Interviewer: The design is a nanobody against a phage tail assembly chaperone from Pseudacidovorax.

The target is: MAKFRLKAAPTFDAAVKIPLPGGEVGEIVFTFRHRTKAELDAFMARLQTLTDPEAILEMASGWDLEEPFTIENVVVLLDNHYAAPRQVVDVYVSQLFQAKEKNSASSPLH

The starting binder is: QVQLVESGGGLVQAEGSLRLSCLVSGDISGAYEMGWYRQAPGKQREFVARIFLESYIQYADSVRGRFTISKDNSKKTLYLQMGSLQPEDTAVYYCRLRSGGDYWGQGTQVTVSS

How does it sit?

Designer: It lies against a largely helical surface. Numbering runs sequentially along each chain, without an antibody scheme. In CDR1, binder Y32 hydrogen-bonds to target D52 and rests against P85, R86 and V89. CDR2 covers a hydrophobic patch around target M44, V89 and V93, while CDR3 arginines bond to the target backbone at L47, Q48 and L50. These structures and all effects on binding are a model's predictions, plausible guesses rather than measurements.

Interviewer: Each candidate builds on the best design so far, the template. What does binder F52->L do?

Designer: It is predicted to weaken binding. This CDR2 phenylalanine nestles among target M44, L47, V89 and V93. With leucine, the binder cannot be placed reliably, so the larger ring may help seat this template. F52 stays.

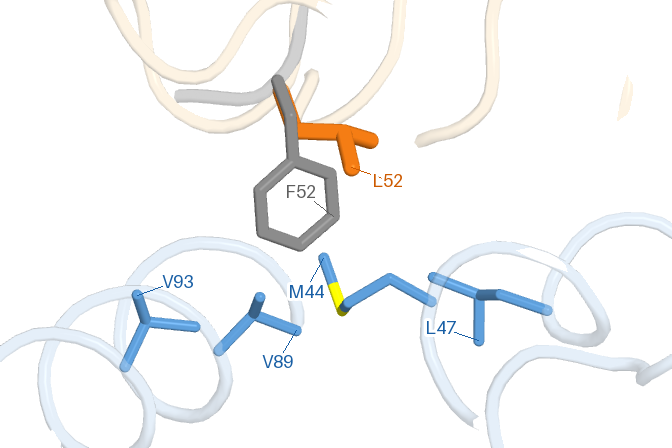
Binder F52->L beside target M44, L47, V89 and V93, with the old side chain gray, the new one orange and target residues blue. Here and below, any dashes link polar atoms that lie close in one sampled model; only those that persist from model to model count as bonds in the text.

Interviewer: And L53->D, next door?

Designer: That is predicted to be deleterious. Leucine lies against target R86, V89, D90 and V93, whereas the candidate has no dependable pose. Aspartate would put a negative charge beside two valines and another acid, probably a poor match, so leucine remains.

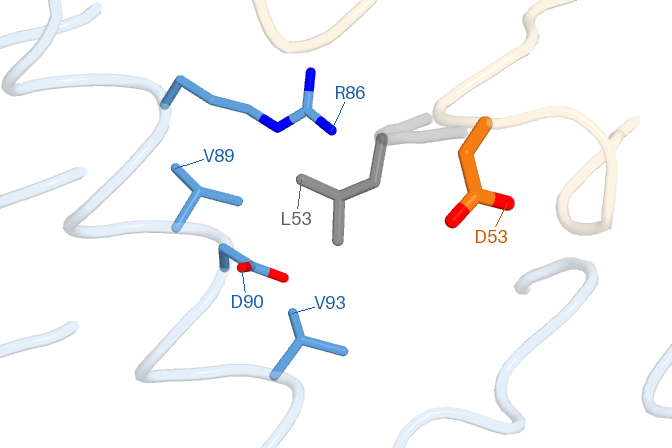
Binder L53->D, overlaid on the template's pose, with target R86, V89, D90 and V93.

Interviewer: What about E54->K, also in CDR2?

Designer: It is predicted to diminish binding and is dropped. Glutamate forms a salt bridge with target R86. Lysine presumably turns that attraction into repulsion, and the binder's placement becomes uncertain.

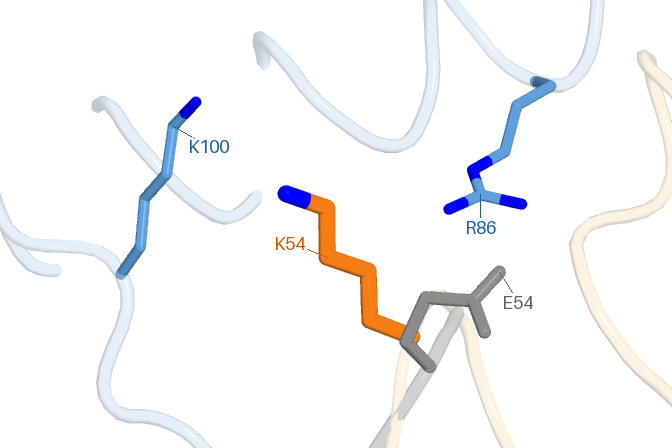
Binder E54->K, overlaid on the template's pose, with target R86 and K100.

Interviewer: How do R50->F, S55->W and S99->G fare together?

Designer: They are predicted to boost binding, and all three enter the template. In CDR2, R50 touches target M44 and bonds to its backbone, while F50 leans on target Q48. S55 only grazes target N103 and S104, but W55 covers V93 and F97. Position 99, in CDR3, makes little contact either way. Binder E33 and Y37 also gain hydrogen bonds to target Q48, although R98 loses its salt bridge to target D52. Burying more hydrophobic surface may help, but no single substitution can take the credit.

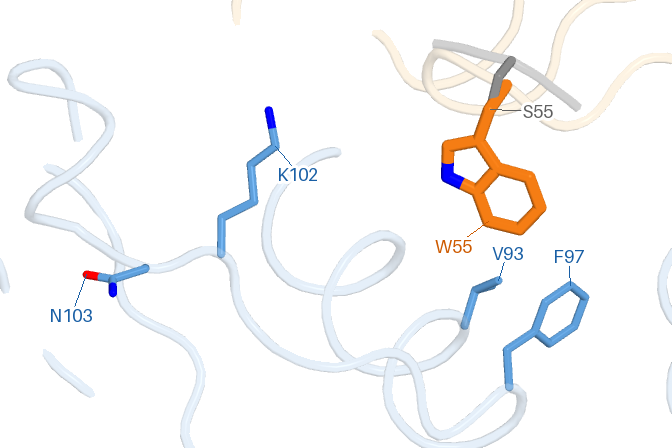
Binder S55->W with target V93, F97, K102 and N103.

Interviewer: What happens with G101->A in CDR3?

Designer: Binding is predicted to weaken, so glycine stays. Both residues hydrogen-bond to target D52 through their backbone, and the candidate even adds links to D52 from binder R98 and G99. The contacts don't explain this outcome.

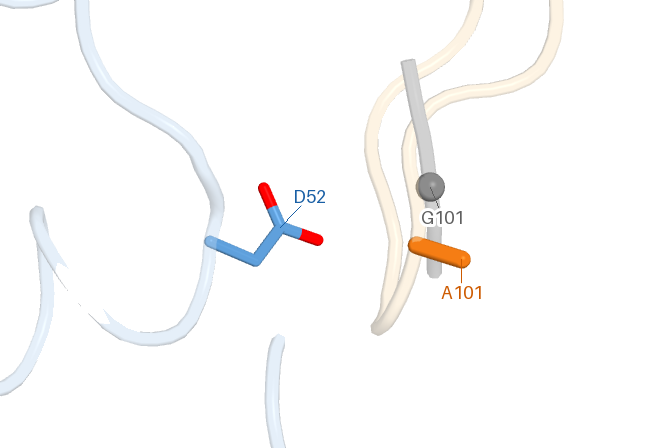
Binder G101->A with target D52.

Interviewer: And E54->K on the current template?

Designer: Again it is predicted to be deleterious. The salt bridge to target R86 disappears, lysine finds no stable partner, and binder Y32 loses its contact with R86 too. Glutamate is kept, its charge apparently suiting this spot.

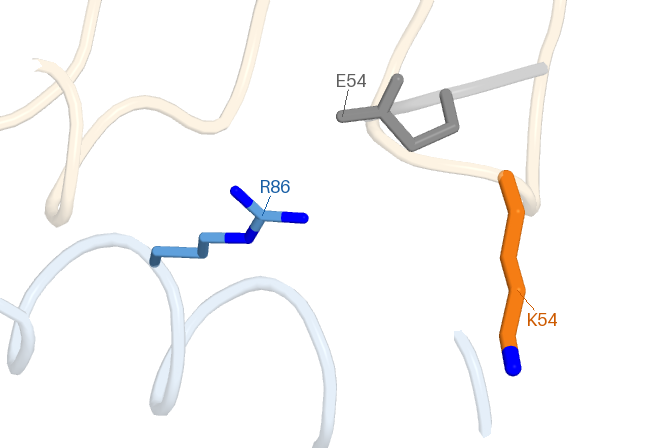
Binder E54->K with target R86.

Interviewer: What does R98->G do in CDR3?

Designer: It is predicted to diminish binding. Arginine hydrogen-bonds to the backbone of target L47 and L50, while glycine, with no side chain to reach across, makes no lasting contact. Binder Y37 gains packing against target Q48, but E33 loses its bond there and Y32 stops pressing on target D52. R98 remains.

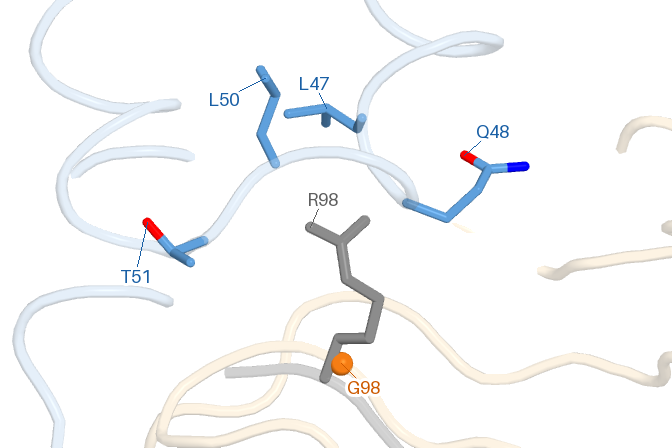
Binder R98->G with target L47, Q48, L50 and T51.

Interviewer: How about Y32->E, E33->N and E54->Y at once?

Designer: The combination is predicted to weaken binding greatly and is discarded. It removes the tyrosine lodged among target D52, P85, R86 and V89, the glutamate bonded to target Q48, and the acid paired with target R86. No trustworthy pose emerges, and the three effects can't be separated.

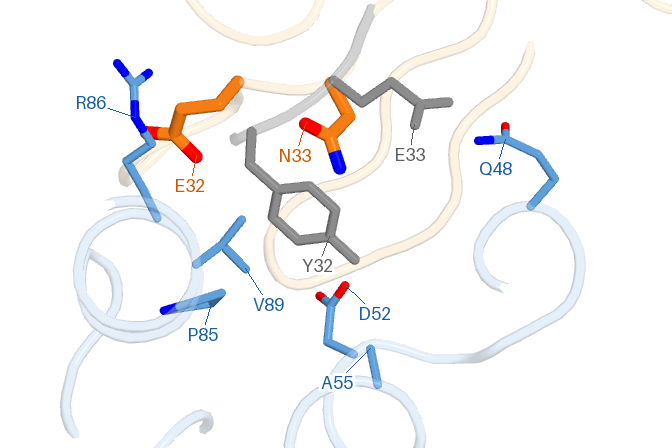
Binder Y32->E and E33->N, overlaid on the template's pose, with target Q48, D52, A55, P85, R86 and V89.

Interviewer: And F52->L on the current template?

Designer: Here it is predicted to be beneficial, and it is carried forward. Leucine keeps contact with target M44, V89 and V93, giving up only L47. Since the same substitution is unfavorable in the starting design, context matters. Perhaps, with bulky F50 and W55 nearby on the binder, a smaller side chain fits more comfortably.

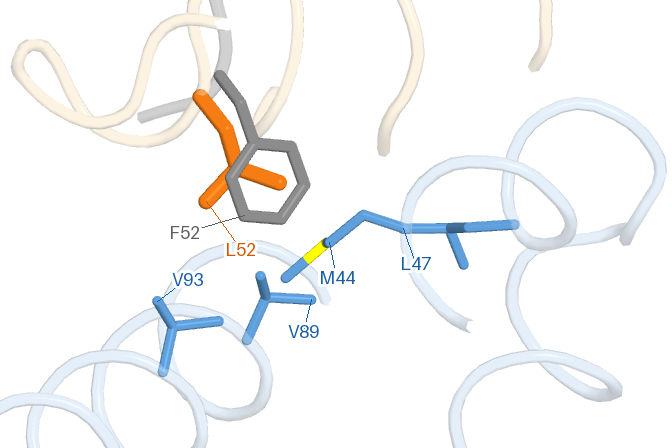
Binder F52->L with target M44, L47, V89 and V93.

Interviewer: What comes of Y56->R in CDR2?

Designer: This substitution is predicted to diminish binding. Tyrosine hydrogen-bonds to target D41 and lays its ring against M44 and F97. Arginine makes a salt bridge to D41 but loses that packing, and binder L53 slips off target V93. The charge pair apparently doesn't repay the lost hydrophobic contact, so Y56 stays.

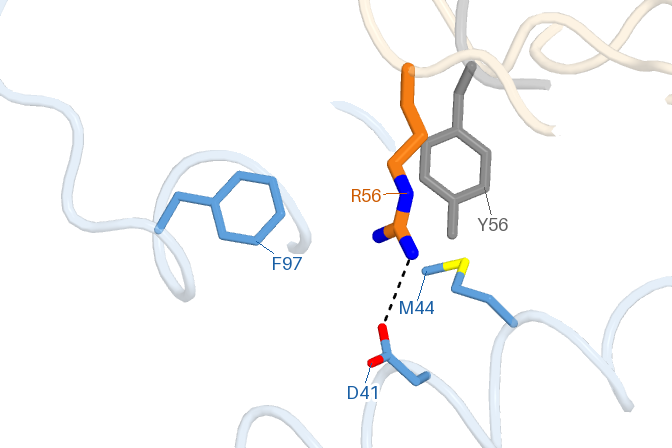
Binder Y56->R with target D41, M44 and F97.

Interviewer: And R98->L?

Designer: It is predicted to be strongly deleterious and is not kept. Leucine's side chain cannot donate the hydrogen bonds that arginine gives the backbone of target L47 and L50, which may be why the candidate has no convincing placement.

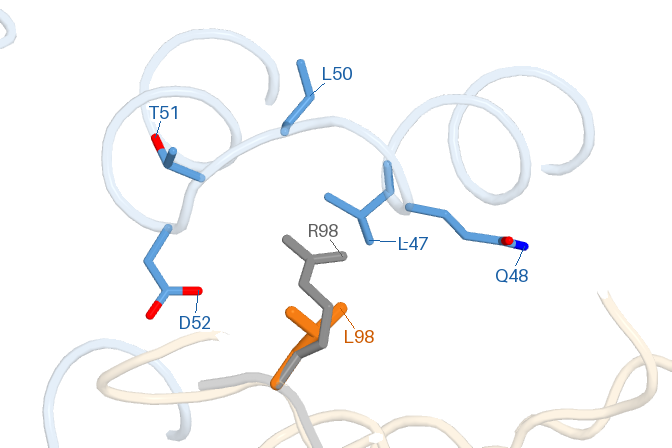
Binder R98->L, overlaid on the template's pose, with target L47, Q48, L50, T51 and D52.

Interviewer: What about E54->D?

Designer: It is predicted to strengthen binding, and D54 joins the template. Both acids form a salt bridge with target R86, so the contacts alone don't distinguish them. The shorter aspartate may hold that pairing while giving up less flexibility.

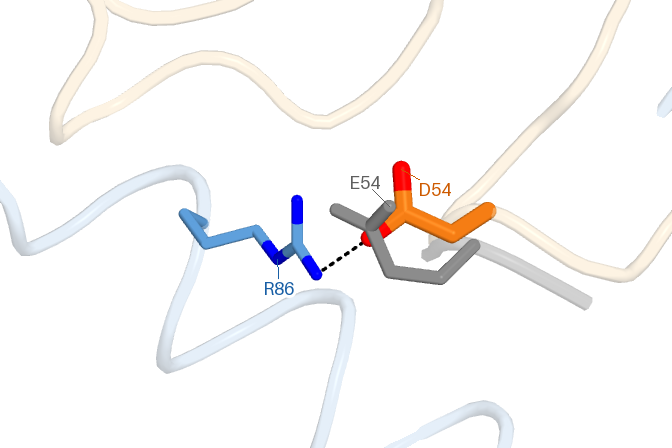
Binder E54->D with target R86.

Interviewer: How does W55->V fare?

Designer: It is predicted to be roughly neutral, and the template keeps tryptophan. Valine still touches target F97 but no longer V93. Binder L53 also loses V93, and D54 loses its salt bridge to target R86. Why those losses cost so little is unclear.

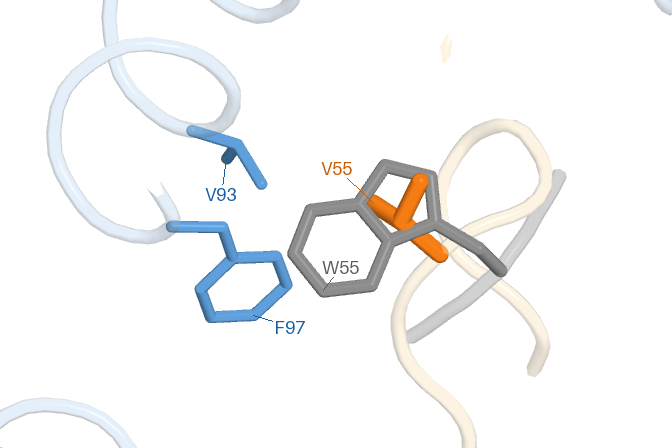
Binder W55->V with target V93 and F97, the old binder overlaid on the new pose.

Interviewer: What does Q58->F do in CDR2?

Designer: Binding is predicted to weaken. Glutamine hydrogen-bonds to the backbone of target D41, whereas phenylalanine rests on D41, M44 and A45. Hydrogen bonds from binder Y56 to target D41 and from binder G101 to target D52 also vanish. This edge seems to favor a polar partner over added bulk, and Q58 remains.

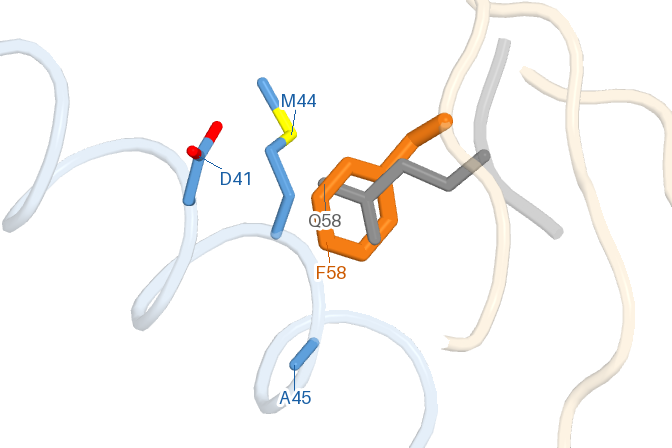
Binder Q58->F with target D41, M44 and A45.

Interviewer: And D54->T?

Designer: That is predicted to diminish binding sharply, so aspartate stays. Uncharged threonine merely brushes target R86, with no salt bridge. Binder L53 also loses target V89, and G101 its bond to target D52. Together with the lysine candidates, this suggests that position 54 favors a negative charge.

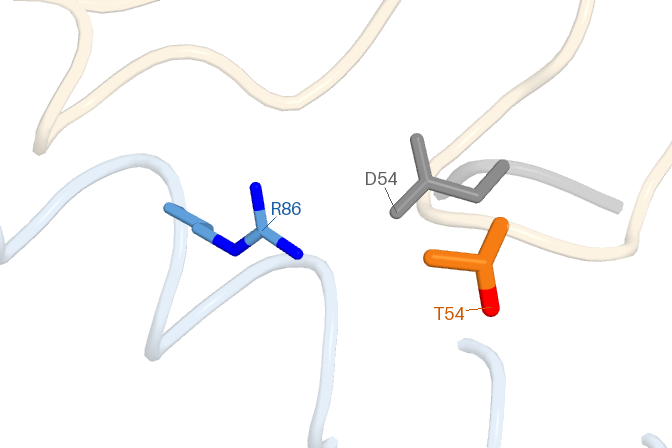
Binder D54->T with target R86.

Interviewer: What happens with R98->Y?

Designer: It is predicted to be deleterious. In this template, arginine bonds to the backbone of target L47 and L50 and forms a salt bridge with D52. Tyrosine keeps only the L50 bond and leans on Q48. Binder Y32, F50 and L52 gain some packing, but Y32 loses packing against target D52, and binder Y37 and G101 lose hydrogen bonds. Arginine is retained, probably favored for its reach, charge and multiple donors.

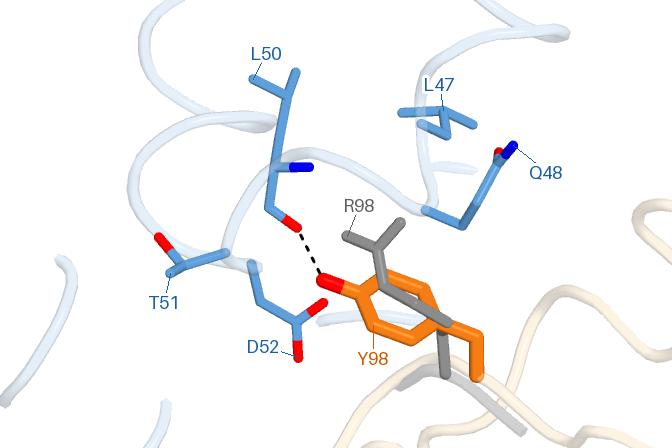
Binder R98->Y with target L47, Q48, L50, T51 and D52.

Interviewer: How about Y32->N, E33->N and Y56->R together?

Designer: They are predicted to weaken binding severely, and none is kept. Binder E33 hardly touches target L47, but Y32 is seated among target D52, P85, R86 and V89, and Y56 against D41, M44 and F97. The candidate's pose is unreliable. Losing both rings is a plausible cause, though only Y56->R has a separate prediction.

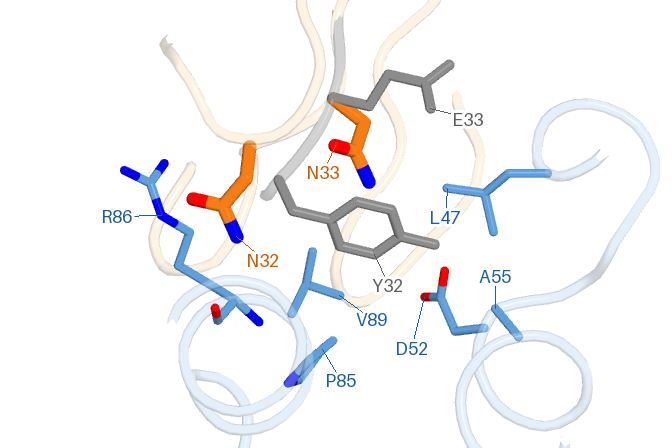
Binder Y32->N and E33->N, overlaid on the template's pose, with target L47, D52, A55, P85, R86 and V89.

Interviewer: And E33->Y in CDR1?

Designer: It is predicted to boost binding and is adopted. Glutamate skims target L47, tyrosine only skims L47 and Q48, and binder G101 loses its bond to target D52. The contacts offer no clear reason for the gain.

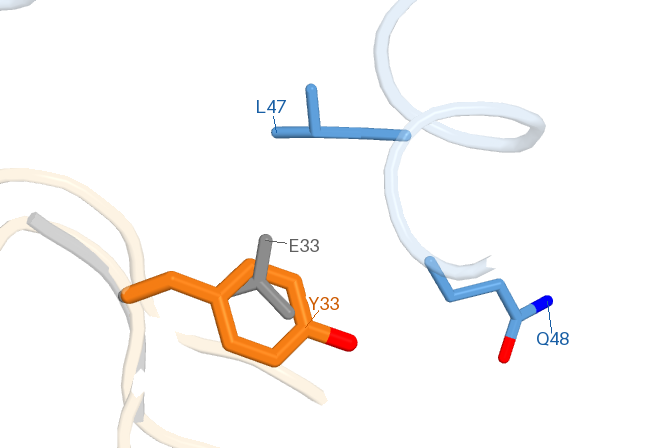
Binder E33->Y with target L47 and Q48, the old binder overlaid on the new pose.

Interviewer: Which design is best overall?

Designer: That one, carrying E33->Y, R50->F, F52->L, E54->D, S55->W and S99->G. It is predicted to bind far better than the starting design, with a confidently modelled interface.

Its sequence is: QVQLVESGGGLVQAEGSLRLSCLVSGDISGAYYMGWYRQAPGKQREFVAFILLDWYIQYADSVRGRFTISKDNSKKTLYLQMGSLQPEDTAVYYCRLRGGGDYWGQGTQVTVSS

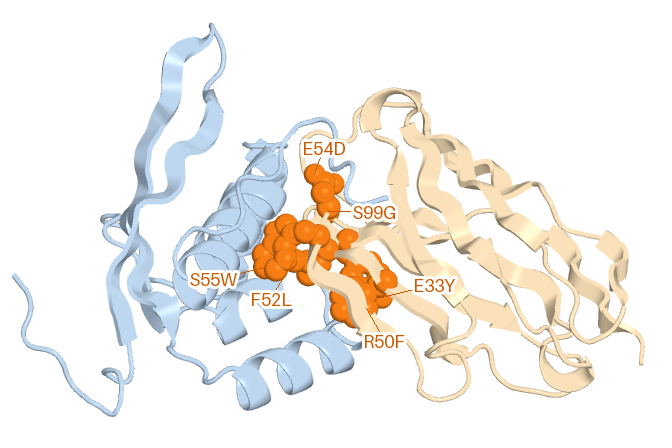
The final complex, with the target pale blue, the binder pale orange and side chains that differ from the start as orange spheres.

Interviewer: So what does this target want from a binder?

Designer: The predictions favor a hydrophobic center with polar anchors around it. Binder F50, L52, L53 and W55 cover target M44, V89, V93 and F97. The preferred size at binder position 52 depends on the rest of the design, and 55 tolerates valine. Tyrosines at 32 and 56 combine ring packing with hydrogen bonds to target D52 and D41, respectively, and tyrosine is also favored at 33. The anchors are an acid at 54, preferably aspartate, facing target R86, arginine at 98 for the target's L47 and L50 backbone, and glutamine at 58 for its D41 backbone.

The predictions argue against an acid at binder position 53, a neutral or positive residue at 54, phenylalanine at 58 and alanine at 101. They also disfavor replacing R98 or trading the ring at 56, and probably the one at 32, for a polar side chain.